User: The target is dTDP-glucose synthase from Cyanophyceae.

Target sequence: MRGEIDANSQVIGRVQIGQGSKIINSTIRGPVIIGENCHIENCFIGPYSSVANGVKLIDADIEHSVILKDATIIGIHQRIVDSVIGRRAKLEIAPQRPKALRFMIGDDSHVELV

Starting antibody Fv: VH: DVQLQESGPSLVKPSQTLSLTCSVTGDSISRISQSWIRKFPGNRLEYMGYVNNNGSPYYNPSLKSRISITRDTSKNQYYLDLNSVTTEDTATYYCANWLAMYWGQGTLVTVSA VL: DIVLTQSPATLSVTPGNSVSLSCRASQSIDIDLHWYQQKSHESPRLLIKFAYVRESGIPSRFSGSGSGTDFTLSINSVETEDFGMYFCQQRKTNLLTFGGGTKLEIK

Predicted complex (target, then binder):
């Protein structure tokens, strides 16, 4: 484990954390791999998740998912499971109106909403 | 809670070395990275550099020839040394975590003959 | 170096009115723009991180917006405790840089 983990965070089980990654007020329940230079704050990361380099996760709850390089997930209040989030993808809760979904997704995407 | 406290002299003569200490409580500096930031008269802020949790420093290029940031993990302290000071180095010096999310109280250092 | 330009330098407002403070980056920093408040005789306090995420304990009258190069801090219904200096800061590179500040003062 080469990342920084603050005193408010818990790391349980088999977890790898790359150089320069910062874990702030978060719970990580392994097996989990976190790459280099990630920012993870106020998150739960559950088993069988992979977080690639440069990912920002803020106010997010994930498990059984692959988050690819430089993706950003902020404020998604529902649990993200069994998902692949592509490189540089941005998933965020819009803090403003309108209260409607906005998607910029391409061919062969599959989205399930509850 | 993490707390940071700067200590050192408030007056330094030109051409001397400015030396400050940051004492950290509430977390270990072997776990978290720490930085020095200064505020000039007129409210301009300058990030001076950091020492990461493995002891490797990064310095602002404008200061690289004069600055040293070191640490003593057994005392949970890190240090700033700034060589060859001039009156232009008069500022309030803060220690802060690497991301500047939390800051010490600051200490005013005046460089004057 | 990434230069952050804040405007206006000084903003006078009557309590109860709303204001917006501007920060412009010399190159794209995506959402790695953060806002601080510094009152007299105090250390800077983080208000907004990653352009729009409010730090815990910060009143909801503070909000942030923007991405890339143009960023805004908004304060709805300014209160007397809000007067002081406001700084933006970028964390895109290892050399963190700050804007020159906006002084918010009573009109």
């Amino acid at each position: 484990m080469r990342g920084e983990i603050d005193a408010n965070s818990q790391v349980i089980g088999r977890v790898q954390i790359g150089q320069g990654s910062k874990i702030i007020n978060s719970t990580i329940r392994g097996p989990v791999i976190i790459g280099e230079n990630c920012h993870i704050e106020n998150c739960f990361i559950g088993p069988y998740s992979s977080v690639a380099n440069g990912v920002k996760l803020i106010d997010a709850d994930i498990e059984h998912s692959v988050i690819l390089k430089d993706a950003t997930i902020i404020g998604i209040h529902q649990r993200i499971v069994d998902s692949v989030i592509g490189r540089r993808a941005k998933l965020e809760i819009a803090p403003q109106r309108p209260k409607a979904l906005r998607f910029m997704i391409g061919d062969d995407s599959h989205v399930e909403l509850v | 809670d993490v707390q940071l406290q700067e200590s050192g002299p408030s007056l330094v003569k030109p051409s001397q070395t400015l030396s400050l200490t940051c004492s950290v409580t509430g977390d270990s500096i072997s776990r978290i990275s720490q930085s020095w930031i200064r505020k000039f008269p007129g409210n301009r802020l300058e990030y001076m550099g950091y020492v990461n949790n493995n002891g490797s420093p990064y310095y602002n290029p404008s200061l690289k020839s004069r600055i040293s940031i070191t640490r003593d993990t057994s005392k949970n302290q890190y240090y700033l040394d700034l060589n060859s000071v001039t009156t232009e180095d008069t500022a309030t010096y803060y220690c802060a975590n690497w991301l500047a999310m939390y800051w010490g109280q600051g200490t005013l250092v005046t460089v004057s003959a | 170096d990434i230069v952050l330009t804040q405007s206006p330098a000084t903003l006078s407002v009557t309590p109860g009115n709303s204001v917006s403070l501007s920060c412009r980056a010399s190159q794209s920093i995506d959402i790695d723009l953060h806002w601080y408040q510094q009152k007299s005789h105090e250390s800077p306090r983080l208000l907004i991180k990653f352009a729009y995420v409010r730090e815990s304990g910060i009143p909801s009258r503070f909000s942030g917006s923007g991405s890339g190069t143009d960023f805004t801090l908004s304060i709805n219904s300014v209160e007397t405790e809000d007067f002081g200096m406001y700084f933006c800061q970028q964390r895109k590179t290892n050399l963190l840089t700050f804007g020159g500040g906006t002084k918010l003062e009573i009109k």

Reply: However plausible, the structures and binding effects discussed here are computed, not measured.

User: I number each chain sequentially, using H: and L: for the binder's heavy and light chains and no prefix for the target. L:D30 forms a salt bridge with K90. Say we engineer D to Q at position L:30. Gain, loss, or no real change in binding?

Reply: A large predicted loss. The variant has no reliable placement on the target. Glutamine is polar but neutral, so the negative charge facing K90 probably matters.

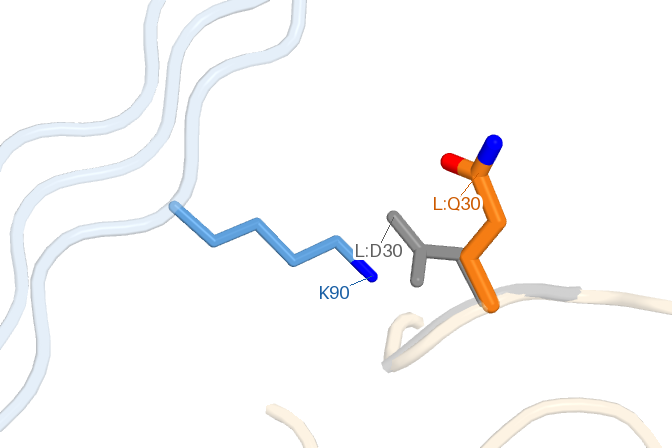
D to Q at position L:30 is overlaid on the parent pose near K90, with the old side chain gray, the new one orange and target residues blue. Each close-up shows one of several predicted models, with close polar atoms joined by dashes; a bond that most other predictions lack is treated as absent in the text.

User: L:Y52 rests against I74 and hydrogen-bonds to E92. I'm curious whether Y to N at position L:52 leaves the target bound more firmly than the parent sequence does.

Reply: No, far less firmly in the prediction, and the new contacts are uncertain. Asparagine is probably too short to reach E92, and it has no ring to cover I74.

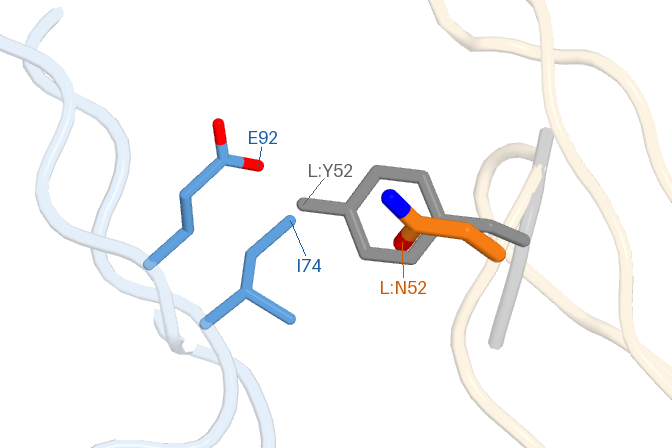
Y to N at position L:52 is shown with I74 and E92.

User: H:S33 hydrogen-bonds to E4 through both backbone and side chain. Should S to T at position H:33 be avoided?

Reply: No, it boosts predicted binding and joins the parent sequence. Threonine keeps those bonds, while H:I32 now touches E4 and H:N53 hydrogen-bonds to the G3 backbone. The added methyl group may steady the loop while preserving the hydroxyl.

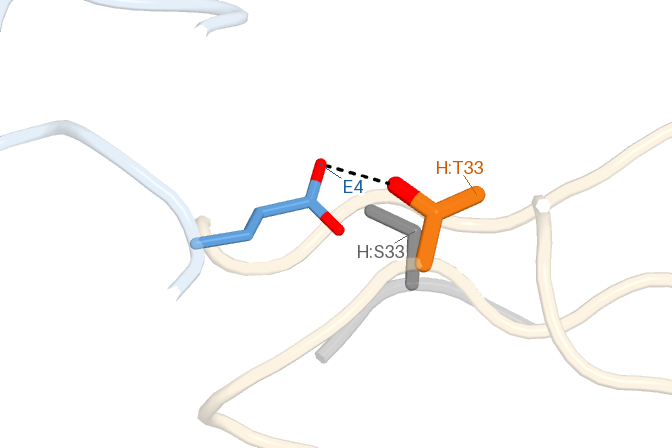
S to T at position H:33 is shown with E4.

User: H:T33 now holds E4, and L:F50 lies against H39, K56 and I58. Comment on whether T to D at position H:33 with F to H at position L:50 favours or disfavours binding.

Reply: The pair strongly disfavours predicted binding, and no dependable complex emerges. Aspartate may repel E4, and histidine offers less hydrophobic surface than phenylalanine, but this step cannot separate the effects.

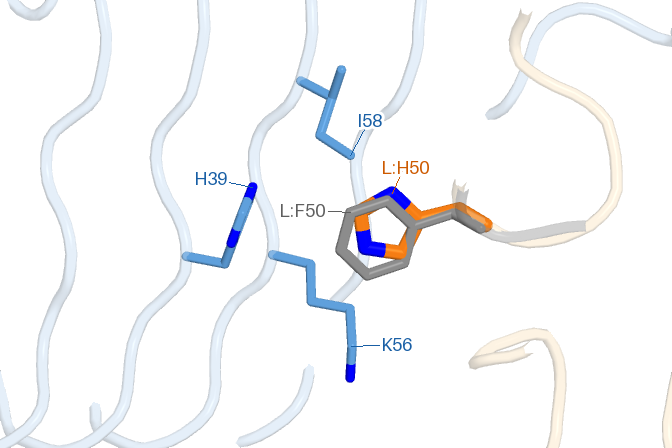
F to H at position L:50 is overlaid on the parent pose beside H39, K56 and I58.

User: H:I32 touches E4, and L:F50 still meets H39, K56 and I58. In what direction, if any, would I to L at position H:32 with F to N at position L:50 move binding?

Reply: Sharply downward, by prediction, with no trustworthy contacts to inspect. Losing the aromatic ring is a plausible cause, although leucine's different branching could also disturb the heavy-chain loop.

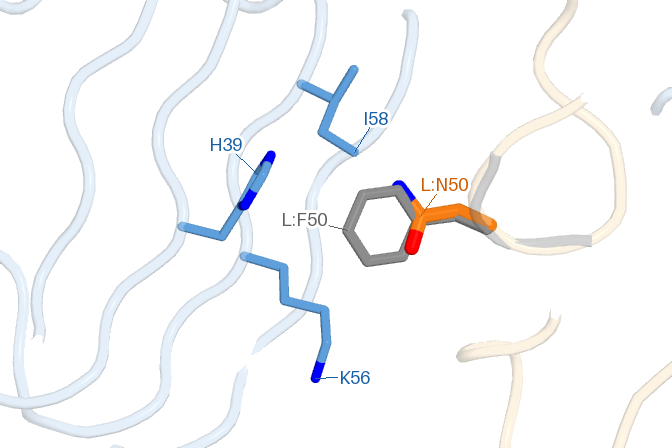
F to N at position L:50 is overlaid on the parent pose beside H39, K56 and I58.

User: H:I32 sits against E4, while H:N54 only grazes Q19. Say we engineer I to Y at position H:32 and N to E at position H:54. Gain, loss, or no real change?

Reply: A predicted gain, and both mutations carry forward. H:Y32 leans on D6 and H:E54 forms a salt bridge with R2, although H:M101 loses contact with I24. The new charge pair is an appealing explanation, but the tyrosine may contribute too.

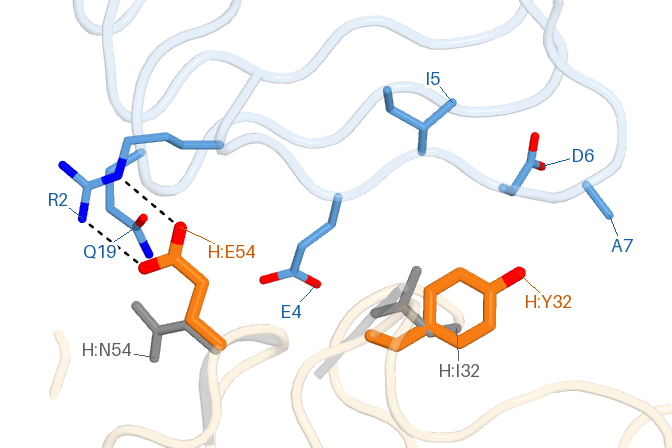
I to Y at position H:32 and N to E at position H:54 are shown with R2, E4, D6 and Q19.

User: H:T33 bonds to E4, and H:E54 pairs with R2. I'd appreciate your insight on whether T to S at position H:33 with E to G at position H:54 holds the target more firmly than the parent sequence does.

Reply: No, less firmly, as modelled. Serine keeps the bonds to E4, but glycine makes no lasting contact. Both mutations may cost something, since the R2 salt bridge disappears and the earlier comparison favours threonine over serine.

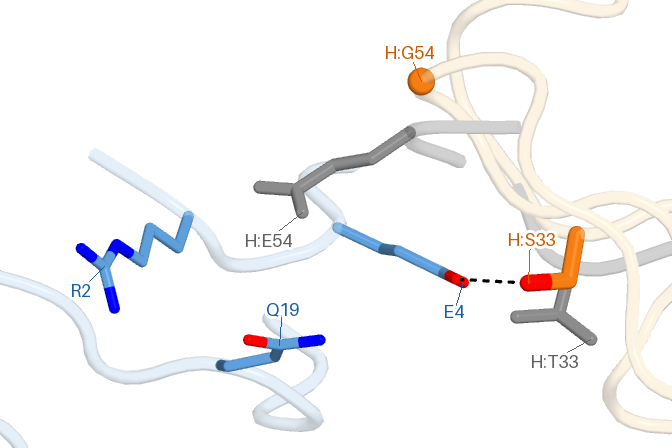
T to S at position H:33 and E to G at position H:54 are shown with R2, E4 and Q19.

User: H:R31 hydrogen-bonds to the I5 backbone and lies along I5, D6 and A7. Should R to D at position H:31 be avoided?

Reply: Yes, predicted binding drops steeply. Aspartate merely brushes E4 and I5, and the backbone bond is gone. It probably lacks the reach of arginine, and its charge seems ill suited to the nearby E4 and D6.

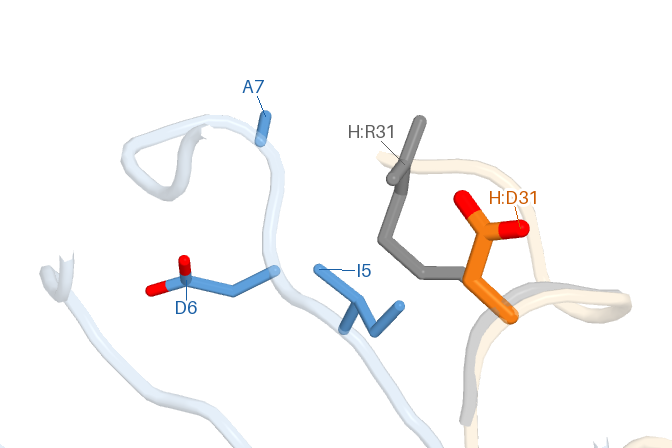
R to D at position H:31 is shown with I5, D6 and A7.

User: Given the hydrogen bonds from H:T33 to E4, comment on whether T to L at position H:33 favours or disfavours binding.

Reply: It heavily disfavours computed binding, leaving the bound arrangement unresolved. Leucine adds bulk and has no hydroxyl. Since serine and threonine both bond to E4, the site appears to prefer a small hydroxyl-bearing residue.

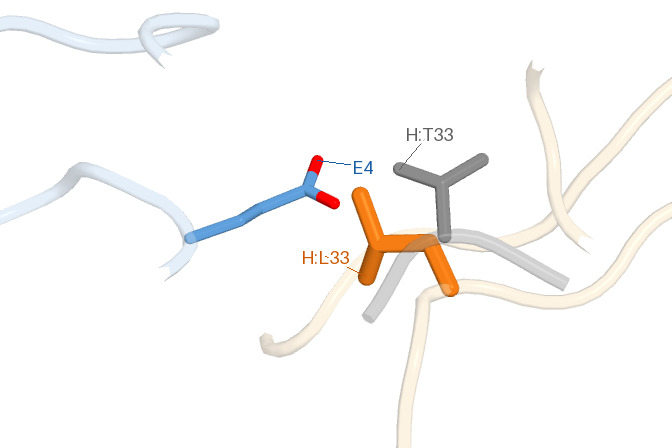
T to L at position H:33 is overlaid on the parent pose beside E4.

User: L:D32 forms a salt bridge with K56, and L:Y52 engages I74 and E92. Which way, if any, would D to W at position L:32 with Y to H at position L:52 move binding?

Reply: Far downward in the prediction, with no clear docking position. Tryptophan replaces a complementary charge with bulk, while histidine may fall short of E92. Either could account for the drop.

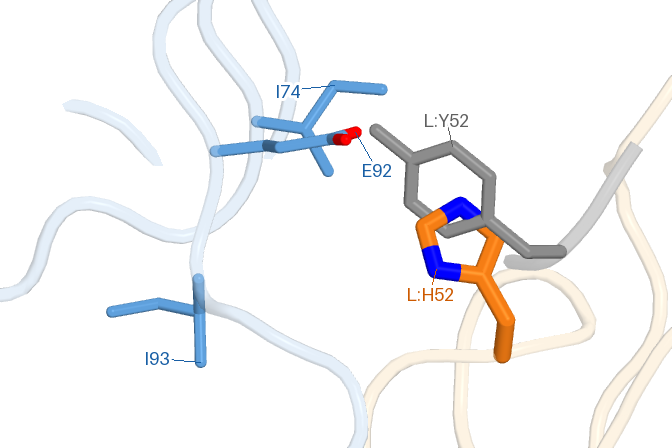
Y to H at position L:52 is shown with I74, E92 and I93.

User: H:N52 makes only glancing contact with Q19. Say we introduce N to M at position H:52. Gain, loss, or no real change?

Reply: A predicted loss. Methionine just skims Q19 and G20, while H:E54 gives up its R2 salt bridge for a hydrogen bond to Q19. The cost likely comes through that neighbour, which supports the value of the charge pair.

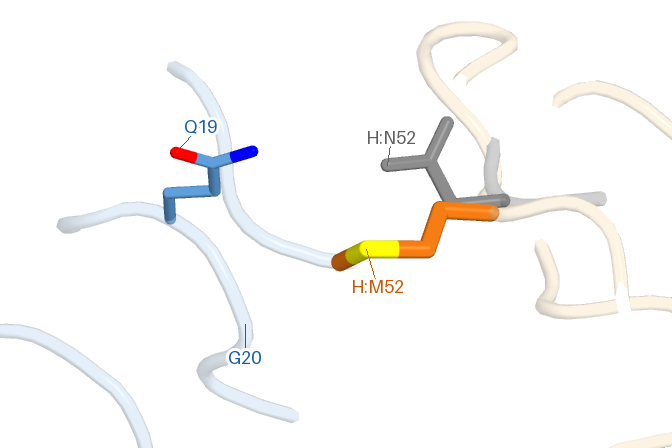
N to M at position H:52 is shown with Q19 and G20.

User: H:Y32 contacts D6, and H:T33 bonds to E4. I'm curious whether Y to F at position H:32 with T to N at position H:33 grips the target more firmly than the parent sequence does.

Reply: No, it is expected to grip much less firmly, and its contacts cannot be assigned. Both hydroxyls disappear. Asparagine may have the wrong geometry for E4, but the share of each mutation is unknown.

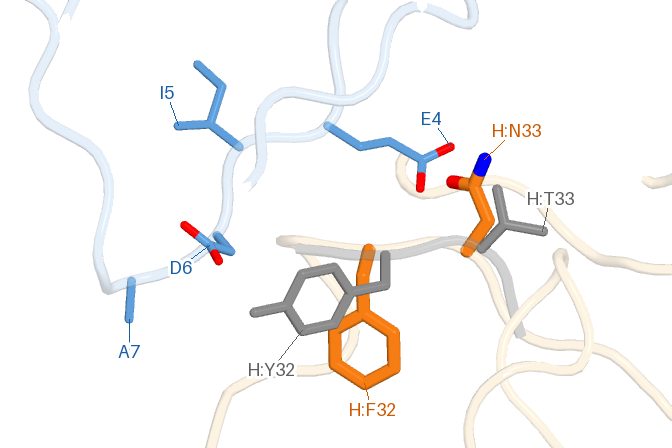
Y to F at position H:32 and T to N at position H:33 are overlaid on the parent pose beside E4, I5, D6 and A7.

User: H:N53 bonds to the G3 backbone and touches E4, while L:I31 rests on K56. Should N to R at position H:53 with I to V at position L:31 be avoided?

Reply: Yes, modelled binding falls sharply, and the variant finds no convincing fit. Arginine may be too long for the close approach to G3, though the smaller valine could also loosen the contact with K56.

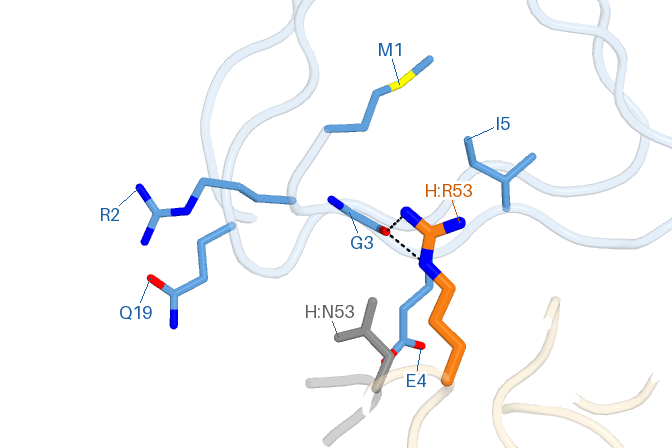
N to R at position H:53 is shown with the target stretch M1 to I5 and with Q19.

User: H:W98 lies against K22. Comment on whether W to D at position H:98 favours or disfavours binding.

Reply: It favours predicted binding and enters the parent sequence. Yet aspartate has no persistent target contact, and L:R91 now sits near the similarly charged K22. These contacts do not explain the improvement.

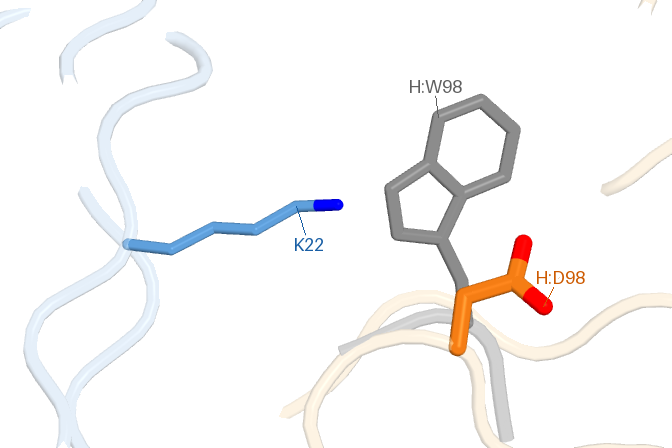
W to D at position H:98 is shown with K22.

User: H:L99 nestles against E4, D6, K22 and I24, while H:A100 has no stable target contact. In what direction, if any, would L to F at position H:99 with A to T at position H:100 move binding?

Reply: Upward, as computed, and both mutations are kept. H:F99 retains leucine's partners and also reaches I23, while H:T100 still lacks a steady partner. The ring plausibly fills the site better, though threonine could help indirectly by shaping the loop.

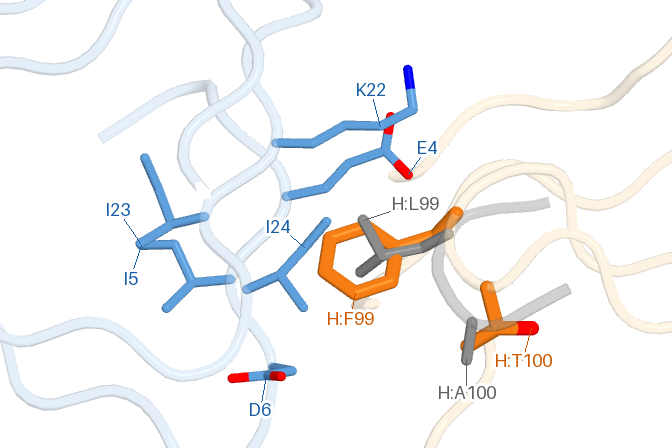
L to F at position H:99 and A to T at position H:100 are shown with E4 to D6 and K22 to I24.

User: H:N53 now bonds to the backbones of R2 and G3 and touches E4. Say we engineer N to K at position H:53. Gain, loss, or no real change?

Reply: A large predicted loss, with no reliable bound structure. Lysine probably cannot reproduce the compact amide's backbone bonds, and its charge may be unwelcome near R2. The earlier arginine variant fits this reading, and here the mutation stands alone.

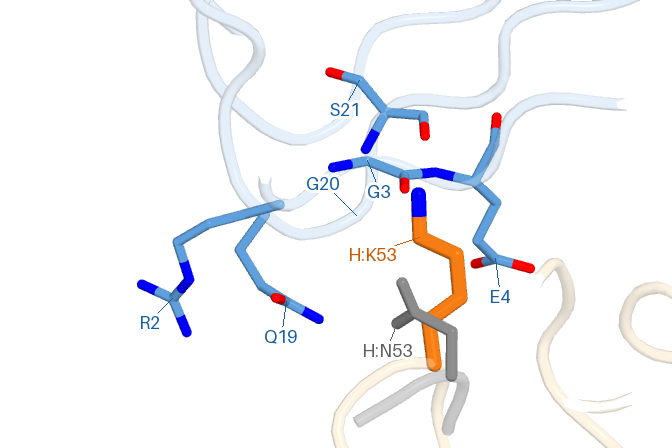
N to K at position H:53 is overlaid on the parent pose beside R2 to E4 and Q19 to S21.

User: H:F99 contacts E4, D6, K22, I23 and I24. I'm curious whether F to Y at position H:99 leaves the target bound more firmly than the parent sequence does.

Reply: No, less firmly in the prediction. Tyrosine hydrogen-bonds to D6 and stays against D6 and I24, but loses E4, K22 and I23. Accommodating the hydroxyl probably shifts the ring, sacrificing more packing than the bond repays.

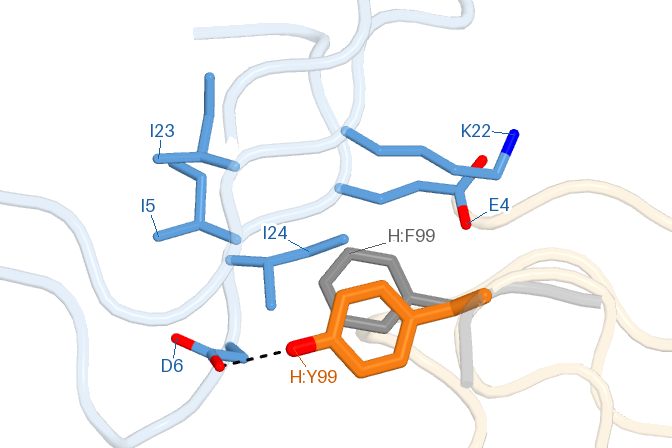
F to Y at position H:99 is shown with E4 to D6 and K22 to I24.

User: Which design comes out best overall?

Reply: The one carrying I to Y at position H:32, S to T at H:33, N to E at H:54, W to D at H:98, L to F at H:99 and A to T at H:100, with the light chain unchanged. Its predicted binding is far better than the starting design's, and its interface is modelled with confidence.

Final sequence: VH: DVQLQESGPSLVKPSQTLSLTCSVTGDSISRYTQSWIRKFPGNRLEYMGYVNNEGSPYYNPSLKSRISITRDTSKNQYYLDLNSVTTEDTATYYCANDFTMYWGQGTLVTVSA VL: DIVLTQSPATLSVTPGNSVSLSCRASQSIDIDLHWYQQKSHESPRLLIKFAYVRESGIPSRFSGSGSGTDFTLSINSVETEDFGMYFCQQRKTNLLTFGGGTKLEIK

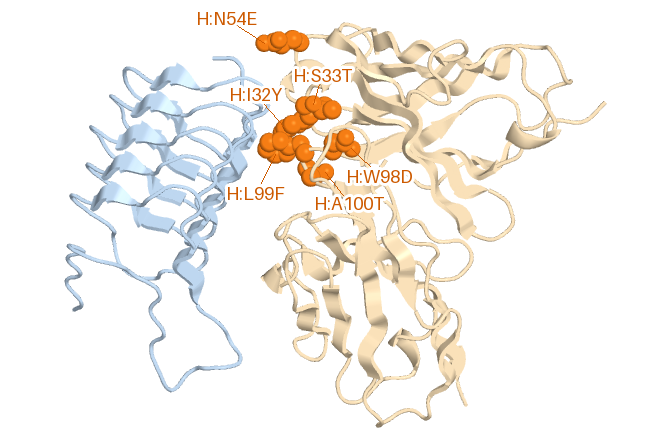
The whole final complex shows the target in pale blue, the binder in pale orange and the side chains that differ from the start as orange spheres.

User: What does this target want from a binder?

Reply: Along the target loop from R2 to A7, the predictions favour arginine at H:31, a small hydroxyl at H:33, preferably threonine, and a compact amide at H:53. Tyrosine at H:32 and an acid at H:54 facing R2 are favoured as a pair. So are phenylalanine at H:99, between that loop and the K22 to I24 strand, and threonine at H:100. Aspartate is preferred to tryptophan at H:98, for unclear reasons.

On the light chain, they favour keeping acids at L:30 and L:32 opposite K90 and K56, phenylalanine at L:50 against H39, K56 and I58, and tyrosine at L:52 spanning I74 and E92. The evidence for L:32 and L:50 comes only from paired mutations.

They argue against an acid at H:31, bulk at H:33, methionine at H:52, long positive side chains at H:53 and a hydroxyl on the H:99 ring.